A phenylalanine on a loop stands out in an otherwise helical patch of the target, the phospholipid transport system transporter-binding protein of Nitrosomonas halophila. The binder is a nanobody of 118 residues.

Target sequence: MTDGLENSVSVADDQLIVDGPILFENVMRVMQAGVVRIGGRRLEVDFTHVTEVDSSAVSMLLEWLRTAQAKGCQLRLVNLPENLRSLIKLYDVVDLLPLDDRNPS

Starting nanobody: QVQLVETGGGLVQPGGSLKLSCAASGSISSLLLMGWYRQAPGKQRELVATMLRDVPMGSEDSVKGRFTISRDNAKNTVYLQMNSLKPEDTAVYYCNAFRGSRTLEDYWGQGTQVTVSS

Here is the predicted structure of the unmutated complex.
């Protein structure tokens, strides 16, 4: 993936669509864009268009979780790419994050 | 239980430098995410710089090139070197740490005042 500086795009009050790579060089901008959106009743963050991540993305997720807890915002993370899920497991934070695309059976 | 203590704040002239320290105590071997935040009067708290384990993850655009986060593993201390300070950098600076356990354990220091004024 070659568009590593592209930031997230907000499309509604309770939804944030993250687009492009989330890498060491741009993670702070993506993180802050999401933090600004966390303040309402709920926020769903959709990762469908994220194609490249590194370990810095885990720090972003943790910051969003902390912000949501502080503000009483119900956070949901959906459609995470497999490499981000692998990093979440590597850092042993699966149980902390509101991941919602498991098969319920 | 982790306690965070910030030091190094103070009054400085524009263009000056300060180095903030955040010393962690208690069971610190598992601190995963550490960072510096600031809050100016009447403003929201904002993230200034962050570090995942011992790797700097970046800094906020308005301080990029001027502020540097670093760590002294022997002292379990994270630093924020602040150069070329501007009046808009005036704020209370907070250290934050996340332990990286199965529960979200979020620790904040009491803050240290940085005032940039002629």
């Amino acid at each position: 993936m070659t568009d590593g500086l592209e930031n997230s795009v907000s499309v509604a009050d309770d939804q944030l669509i993250v687009d492009g790579p989330i890498l060491f060089e741009n993670v702070m901008r993506v993180m802050q864009a999401g933090v600004v959106r966390i303040g309402g009743r709920r926020l769903e963050v959709d990762f469908t268009h994220v194609t490249e991540v590194d370990s810095s993305a885990v720090s972003m997720l943790l910051e969003w979780l902390r912000t949501a807890q502080a503000k009483g915002c119900q956070l949901r993370l959906v459609n995470l790419p497999e490499n981000l899920r692998s990093l979440i497991k590597l850092y042993d934070v699966v149980d902390l994050l509101p991941l919602d695309d498991r098969n319920p059976s | 239980q982790v306690q965070l203590v910030e030091t190094g704040g103070g009054l400085v002239q524009p263009g000056g430098s300060l180095k903030l320290s955040c010393a962690a105590s208690g069971s610190i071997s598992s601190l995963l995410l550490m960072g510096w935040y600031r809050q100016a009067p009447g403003k929201q708290r904002e993230l200034v710089a962050t570090m995942l384990r011992d790797v700097p993850m970046g800094s906020e655009d308005s301080v990029k090139g001027r502020f540097t986060i670093s760590r002294d593993n022997a002292k379990n201390t994270v630093y924020l070197q602040m150069n070329s300070l501007k009046p808009e950098d005036t704020a209370v600076y907070y250290c934050n740490a996340f332990r990286g356990s199965r529960t979200l354990e979020d620790y904040w220091g009491q803050g240290t005042q940085v005032t940039v004024s002629s």

All structures and outcomes here come from computation, and none has been measured in an experiment. Residues are numbered sequentially along each chain, without an antibody numbering scheme. Substitutions are always in the binder, and each variant is built on and compared with the incumbent, the best design so far. The first incumbent is the starting nanobody, which has no reliable modelled position on the target.

## Variant 1

How does p.Arg53Pro/p.Phe98Trp change predicted binding? It leaves it about as is. CDR2 loses a positive charge and CDR3 gains a larger aromatic ring, but the binder still finds no settled position. The starting design stays.

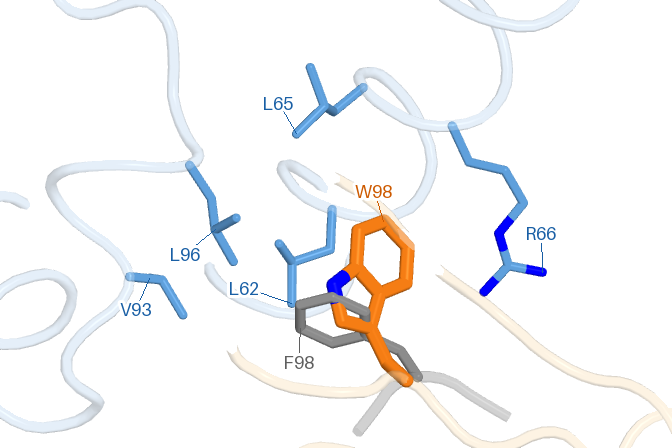
The p.Phe98Trp site near target Leu62, Leu65 and Arg66, with the old side chain gray, the new one orange and target residues blue. In every panel, a dashed line is a polar contact in that particular model; the text goes by what most predictions agree on, which may be fewer bonds.

## Variant 2

True or false: p.Gly58Phe/p.Phe98Glu changes predicted binding very little. False; it deteriorates. A ring replaces a flexible glycine in CDR2, and an acid replaces a ring in CDR3. Neither design docks convincingly, so contacts cannot tell us why.

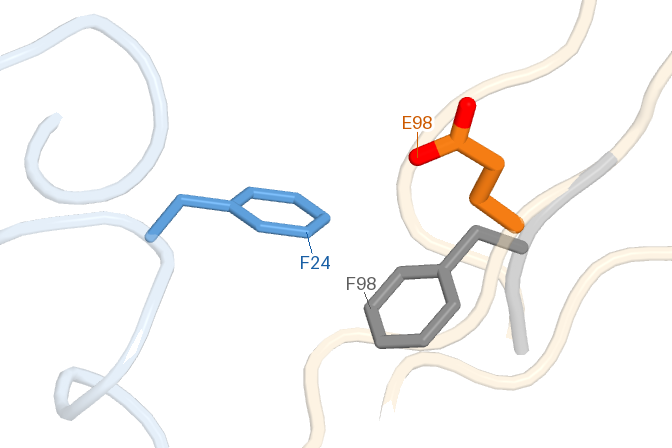
The p.Phe98Glu site with target Phe24, the old binder overlaid on the new pose.

## Variant 3

What is the likely effect of p.Arg53Trp/p.Ser59Ile? Likely no real change in binding. Both substitutions add hydrophobic bulk to CDR2, yet no dependable interface emerges, and neither is kept.

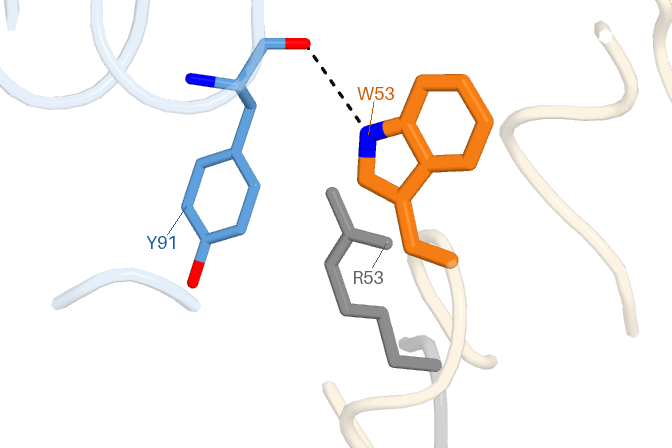
The p.Arg53Trp site with target Tyr91.

## Variant 4

Consider p.Leu33Arg/p.Leu52Gln. Does it raise, lower or preserve predicted binding? It lowers it. Leucines in CDR1 and CDR2 give way to a charged and a polar side chain, respectively. The docking remains uncertain, and this variant alone cannot separate their effects.

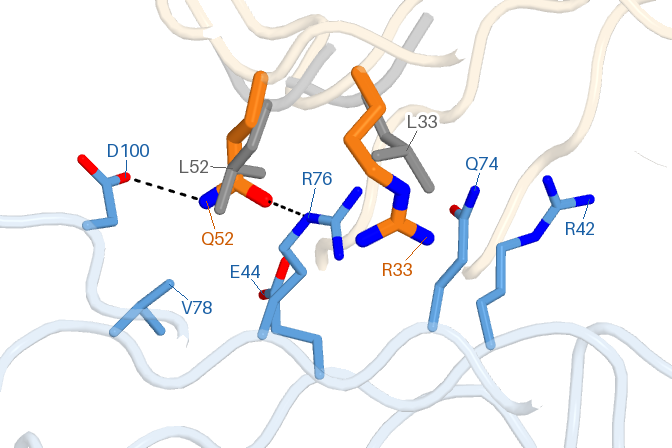
The p.Leu33Arg/p.Leu52Gln sites with target Arg42, Glu44 and Arg76, the old binder overlaid on the new pose.

## Variant 5

Is predicted binding diminished in the p.Leu52Ile variant? No, it is about the same. This CDR2 side chain keeps its size and hydrophobicity and changes only its branching. The binder is still not reliably placed, and leucine stays.

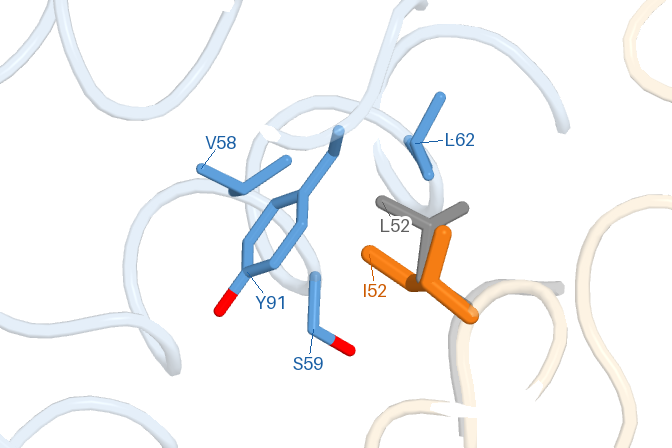
The p.Leu52Ile site with target Val58, Leu62 and Tyr91, the old binder overlaid on the new pose.

## Variant 6

Is p.Gly58Asn/p.Ser101Glu expected to be affinity-enhancing, affinity-reducing or affinity-neutral? Affinity-neutral. An amide in CDR2 and an acid in CDR3 offer new polar groups, but the complex remains ill defined. Neither is carried forward.

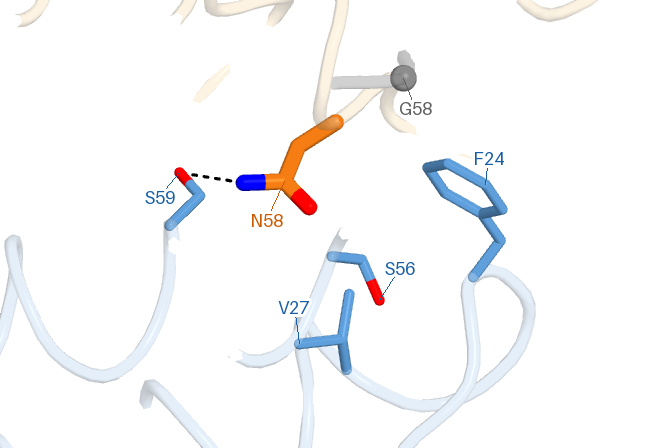
The p.Gly58Asn site with target Phe24, Val27 and Ser56, the old binder overlaid on the new pose.

## Variant 7

How does p.Phe98Glu alone change predicted binding? It erodes it. This CDR3 substitution may therefore account for the loss in variant 2. The position perhaps prefers a hydrophobic side chain, though there is no trustworthy interface to check.

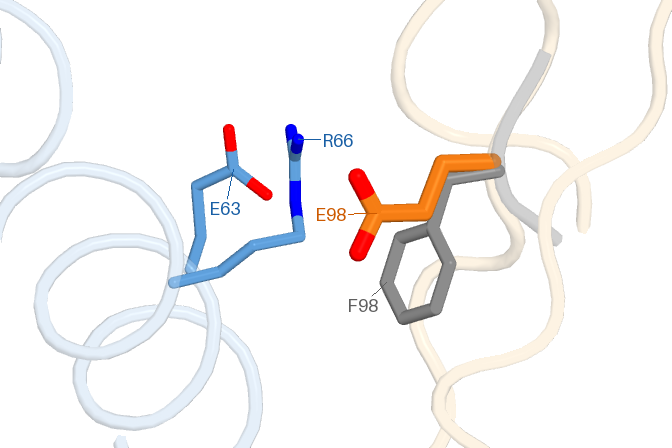
The p.Phe98Glu site with target Glu63 and Arg66, the old binder overlaid on the new pose.

## Variant 8

True or false: p.Gly58Tyr/p.Asn96Glu changes predicted binding very little. False; it weakens. CDR2 gains a large ring and the base of CDR3 a negative charge. With no stable placement to inspect, the cause is unresolved, and the starting design remains the incumbent.

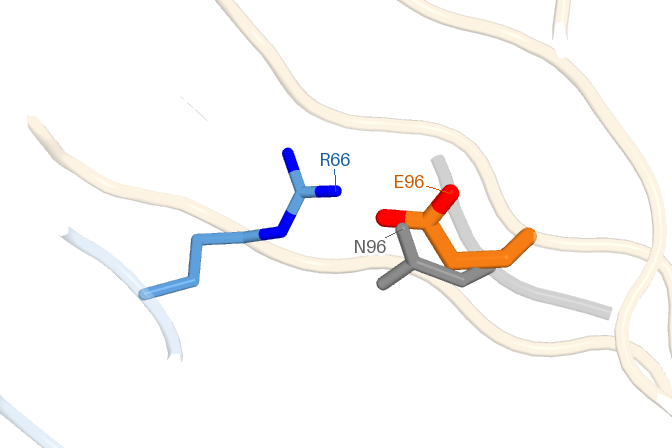
The p.Asn96Glu site with target Arg66.

## Variant 9

What is the likely effect of p.Leu33Arg alone? Likely a large gain in binding. The nanobody now docks in a defined way. From CDR1, Arg33 forms a salt bridge with target Glu63, hydrogen-bonds to target Ser59, including its backbone, and lies against target Leu62 and Glu63.

Leucine can make none of those polar bonds, which plausibly anchor the binder despite the like charge of target Arg66 nearby. The loss in variant 4 now points to its glutamine at binder position 52. This variant becomes the incumbent.

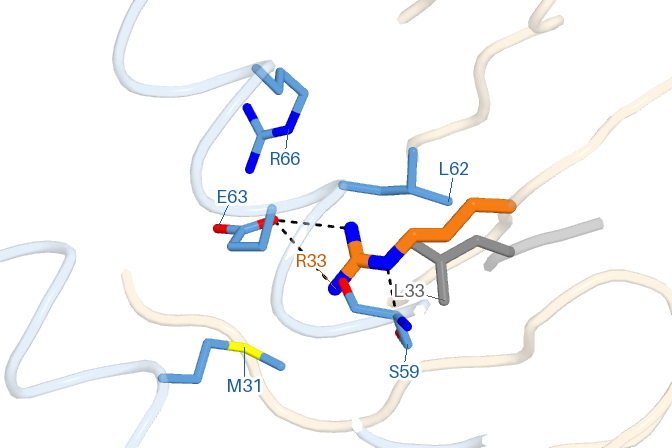
The p.Leu33Arg site with target Ser59, Leu62, Glu63 and Arg66.

## Variant 10

Consider p.Leu52Gly. Does it raise, lower or preserve predicted binding? It lowers it. In the incumbent, Leu52 of CDR2 rests against target Val58 and Tyr91. With glycine the binder docks differently, and position 52 only grazes target Ala70, Lys71 and Gly72. The leucine's hydrophobic contact appears to help hold the orientation.

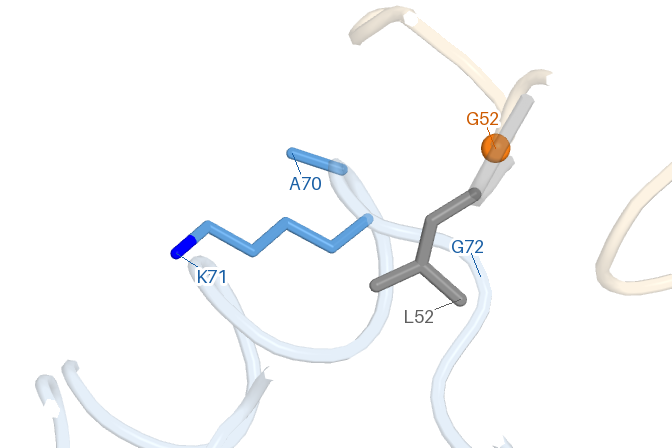
The p.Leu52Gly site with target Ala70, Lys71 and Gly72, the old binder overlaid on the new pose.

## Variant 11

Is predicted binding diminished in the p.Leu52Ser/p.Pro56Asn variant? Yes, greatly, and the defined docking disappears. Both substitutions are in CDR2, where Pro56 only brushes target Phe24 while Leu52 sits against target Val58 and Tyr91. A small polar serine in that hydrophobic spot is the likelier cause, although losing the rigid proline may contribute.

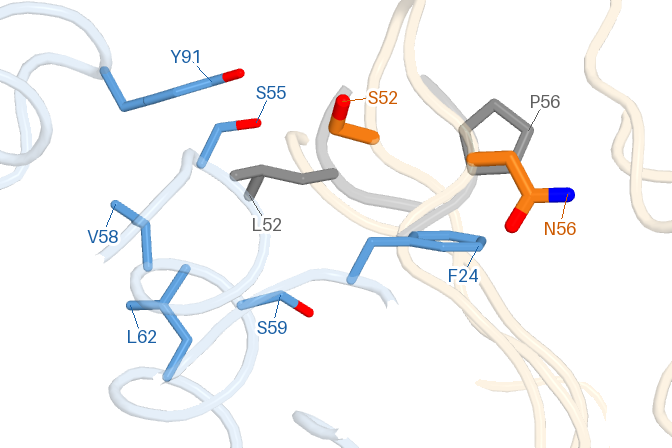
The p.Leu52Ser/p.Pro56Asn sites with target Phe24, Val58 and Tyr91, the variant overlaid on the earlier pose.

## Variant 12

Is p.Glu105Tyr expected to be affinity-enhancing, affinity-reducing or affinity-neutral? Affinity-reducing. Neither side chain at this CDR3 position touches the target consistently. Binder Arg33 loses its packing against target Glu63, which hints at an indirect effect, but the contacts offer no clear explanation. Variant 9 remains the incumbent.

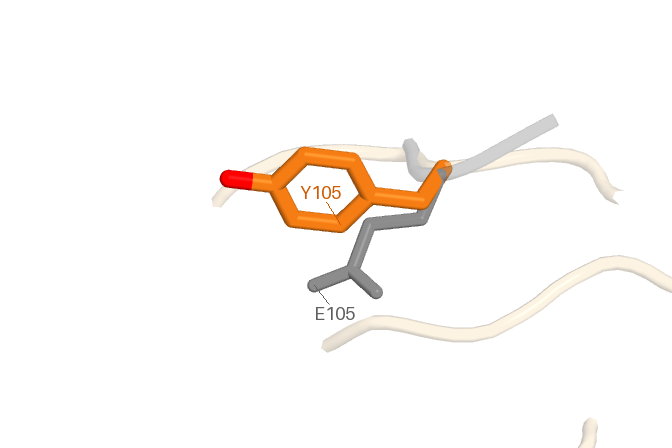
The p.Glu105Tyr site, with no target residue close enough to be drawn.

## Variant 13

How does p.Leu31Phe/p.Gly58Pro change predicted binding? It boosts it. In CDR2, Gly58 only skims target Phe24 and Met28, whereas Pro58 nestles against target Phe24 and Val27. Position 31 in CDR1 has no lasting contact before or after.

Proline adds a nonpolar ring and stiffens the loop, so it is the more plausible contributor, though it is not tested alone. The gain comes even as binder Met57 leaves target Ser55 and binder Lys64 loses a hydrogen bond to the backbone of target Glu25. Both substitutions enter the incumbent.

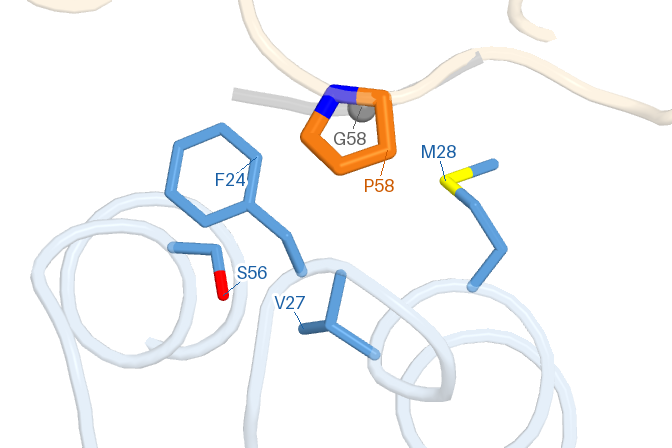
The p.Gly58Pro site with target Phe24, Val27 and Met28.

## Variant 14

True or false: p.Leu52Glu changes predicted binding very little. False; it deteriorates sharply, and the binder can no longer be placed with confidence. Leu52 of CDR2 lies against target Ser55, Val58 and Tyr91, none of which offers a countercharge. Glutamate probably both forfeits hydrophobic packing and pays for burying a charge. Leucine stays.

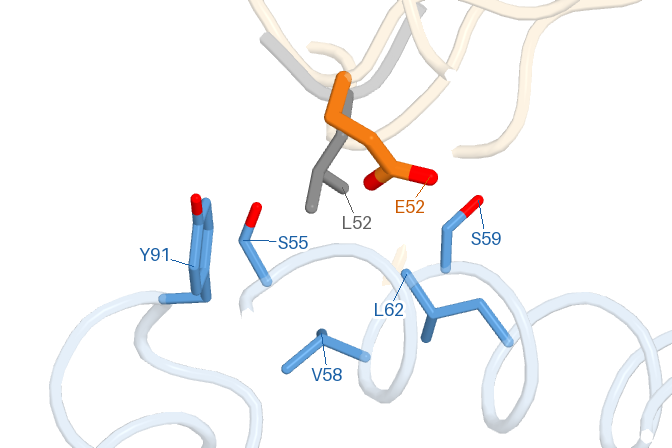
The p.Leu52Glu site with target Ser55, Val58 and Tyr91, the variant overlaid on the earlier pose.

## Variant 15

What is the likely effect of p.Pro58Ala/p.Leu104Met? Likely a large loss in binding. In CDR2, alanine trades proline's close fit against target Phe24 and Val27 for a faint touch on Phe24 and Met28. In CDR3, methionine keeps leucine's contacts with target Leu65 and Gln69 but loses Arg66.

Binder Glu60 also parts from target Met28, and binder Phe98 from target Leu62, although binder Met57 regains target Ser55. The interface seems to loosen at both loops, and either substitution could be responsible. Neither is kept.

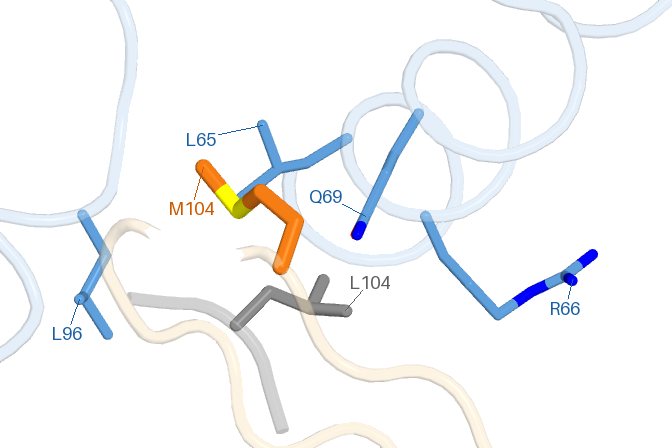
The p.Leu104Met site with target Leu65, Arg66, Gln69 and Leu96.

## Variant 16

Consider p.Phe98Leu/p.Ser101Val. Does it raise, lower or preserve predicted binding? It raises it greatly. In CDR3, Leu98 keeps phenylalanine's contact with target Arg66 but not with Leu62. Ser101's backbone hydrogen bond to target Leu96 is lost, and Val101 only brushes target Asp95 and Leu96. Binder Leu104 also stops packing against target Gln69.

These losses do not explain the gain. The loop may simply settle more comfortably, but neither substitution can be credited alone. Both pass into the new incumbent.

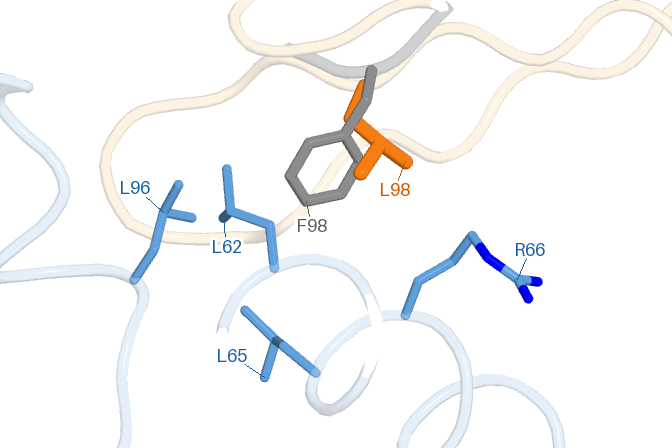
The p.Phe98Leu site with target Leu62, Leu65, Arg66 and Leu96.

## Variant 17

Is predicted binding diminished in the p.Arg33His/p.Leu98Ile variant? Yes, it is. In CDR1, His33 keeps a hydrogen bond to target Ser59 and still lies against Ser59 and Leu62, but loses both the salt bridge and the packing with target Glu63. In CDR3, Ile98 touches target Arg66 as leucine does. Binder Leu104 regains target Gln69, while binder Leu52 loses target Ser59.

Histidine is shorter than arginine and mostly uncharged, so the missing salt bridge is the likeliest cause, though the isoleucine may contribute. The incumbent stands.

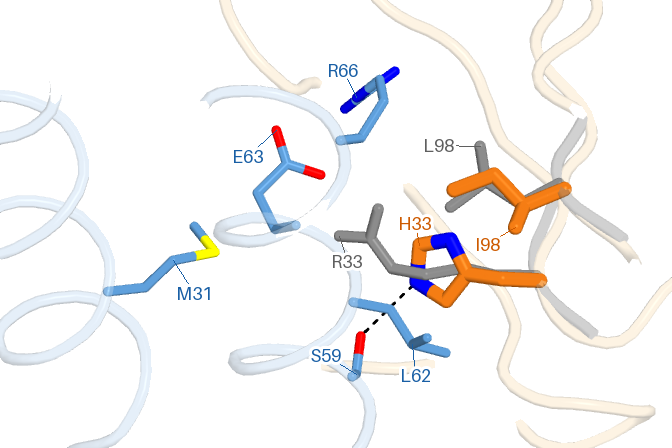
The p.Arg33His/p.Leu98Ile sites with target Ser59, Leu62, Glu63 and Arg66.

## What the target wants

The best design overall is variant 16, carrying p.Leu31Phe/p.Leu33Arg/p.Gly58Pro/p.Phe98Leu/p.Ser101Val. It has a confidently modelled interface and is predicted to bind far better than the starting nanobody.

Final nanobody: QVQLVETGGGLVQPGGSLKLSCAASGSISSFLRMGWYRQAPGKQRELVATMLRDVPMPSEDSVKGRFTISRDNAKNTVYLQMNSLKPEDTAVYYCNALRGVRTLEDYWGQGTQVTVSS

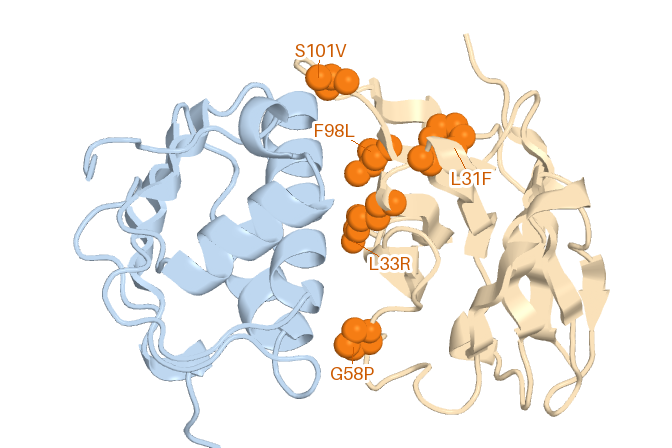
The whole final complex, with the target pale blue, the binder pale orange and side chains that differ from the start as orange spheres.

The predictions favor a long, positive side chain at binder position 33, pairing with target Glu63 and hydrogen-bonding to target Ser59. They favor a leucine-sized hydrophobic residue at binder position 52, against target Val58 and Tyr91. Less certainly, since these positions change only alongside others, they favor proline at binder position 58 against target Phe24 and Val27, and leucines at binder positions 98 and 104 around target Arg66.

The framework also takes part, though it is never varied. Binder Tyr37 hydrogen-bonds to target Glu63 and Arg66, binder Trp108 lies against that arginine, and binder Leu47 and Glu60 cover target Met28.

The predictions argue against tiny, polar or acidic residues at binder position 52, glutamate at 98, tyrosine at 105, and probably any residue at 33 that gives up the salt bridge. Overall, they favor a charge pair with target Glu63, flanked by close hydrophobic packing.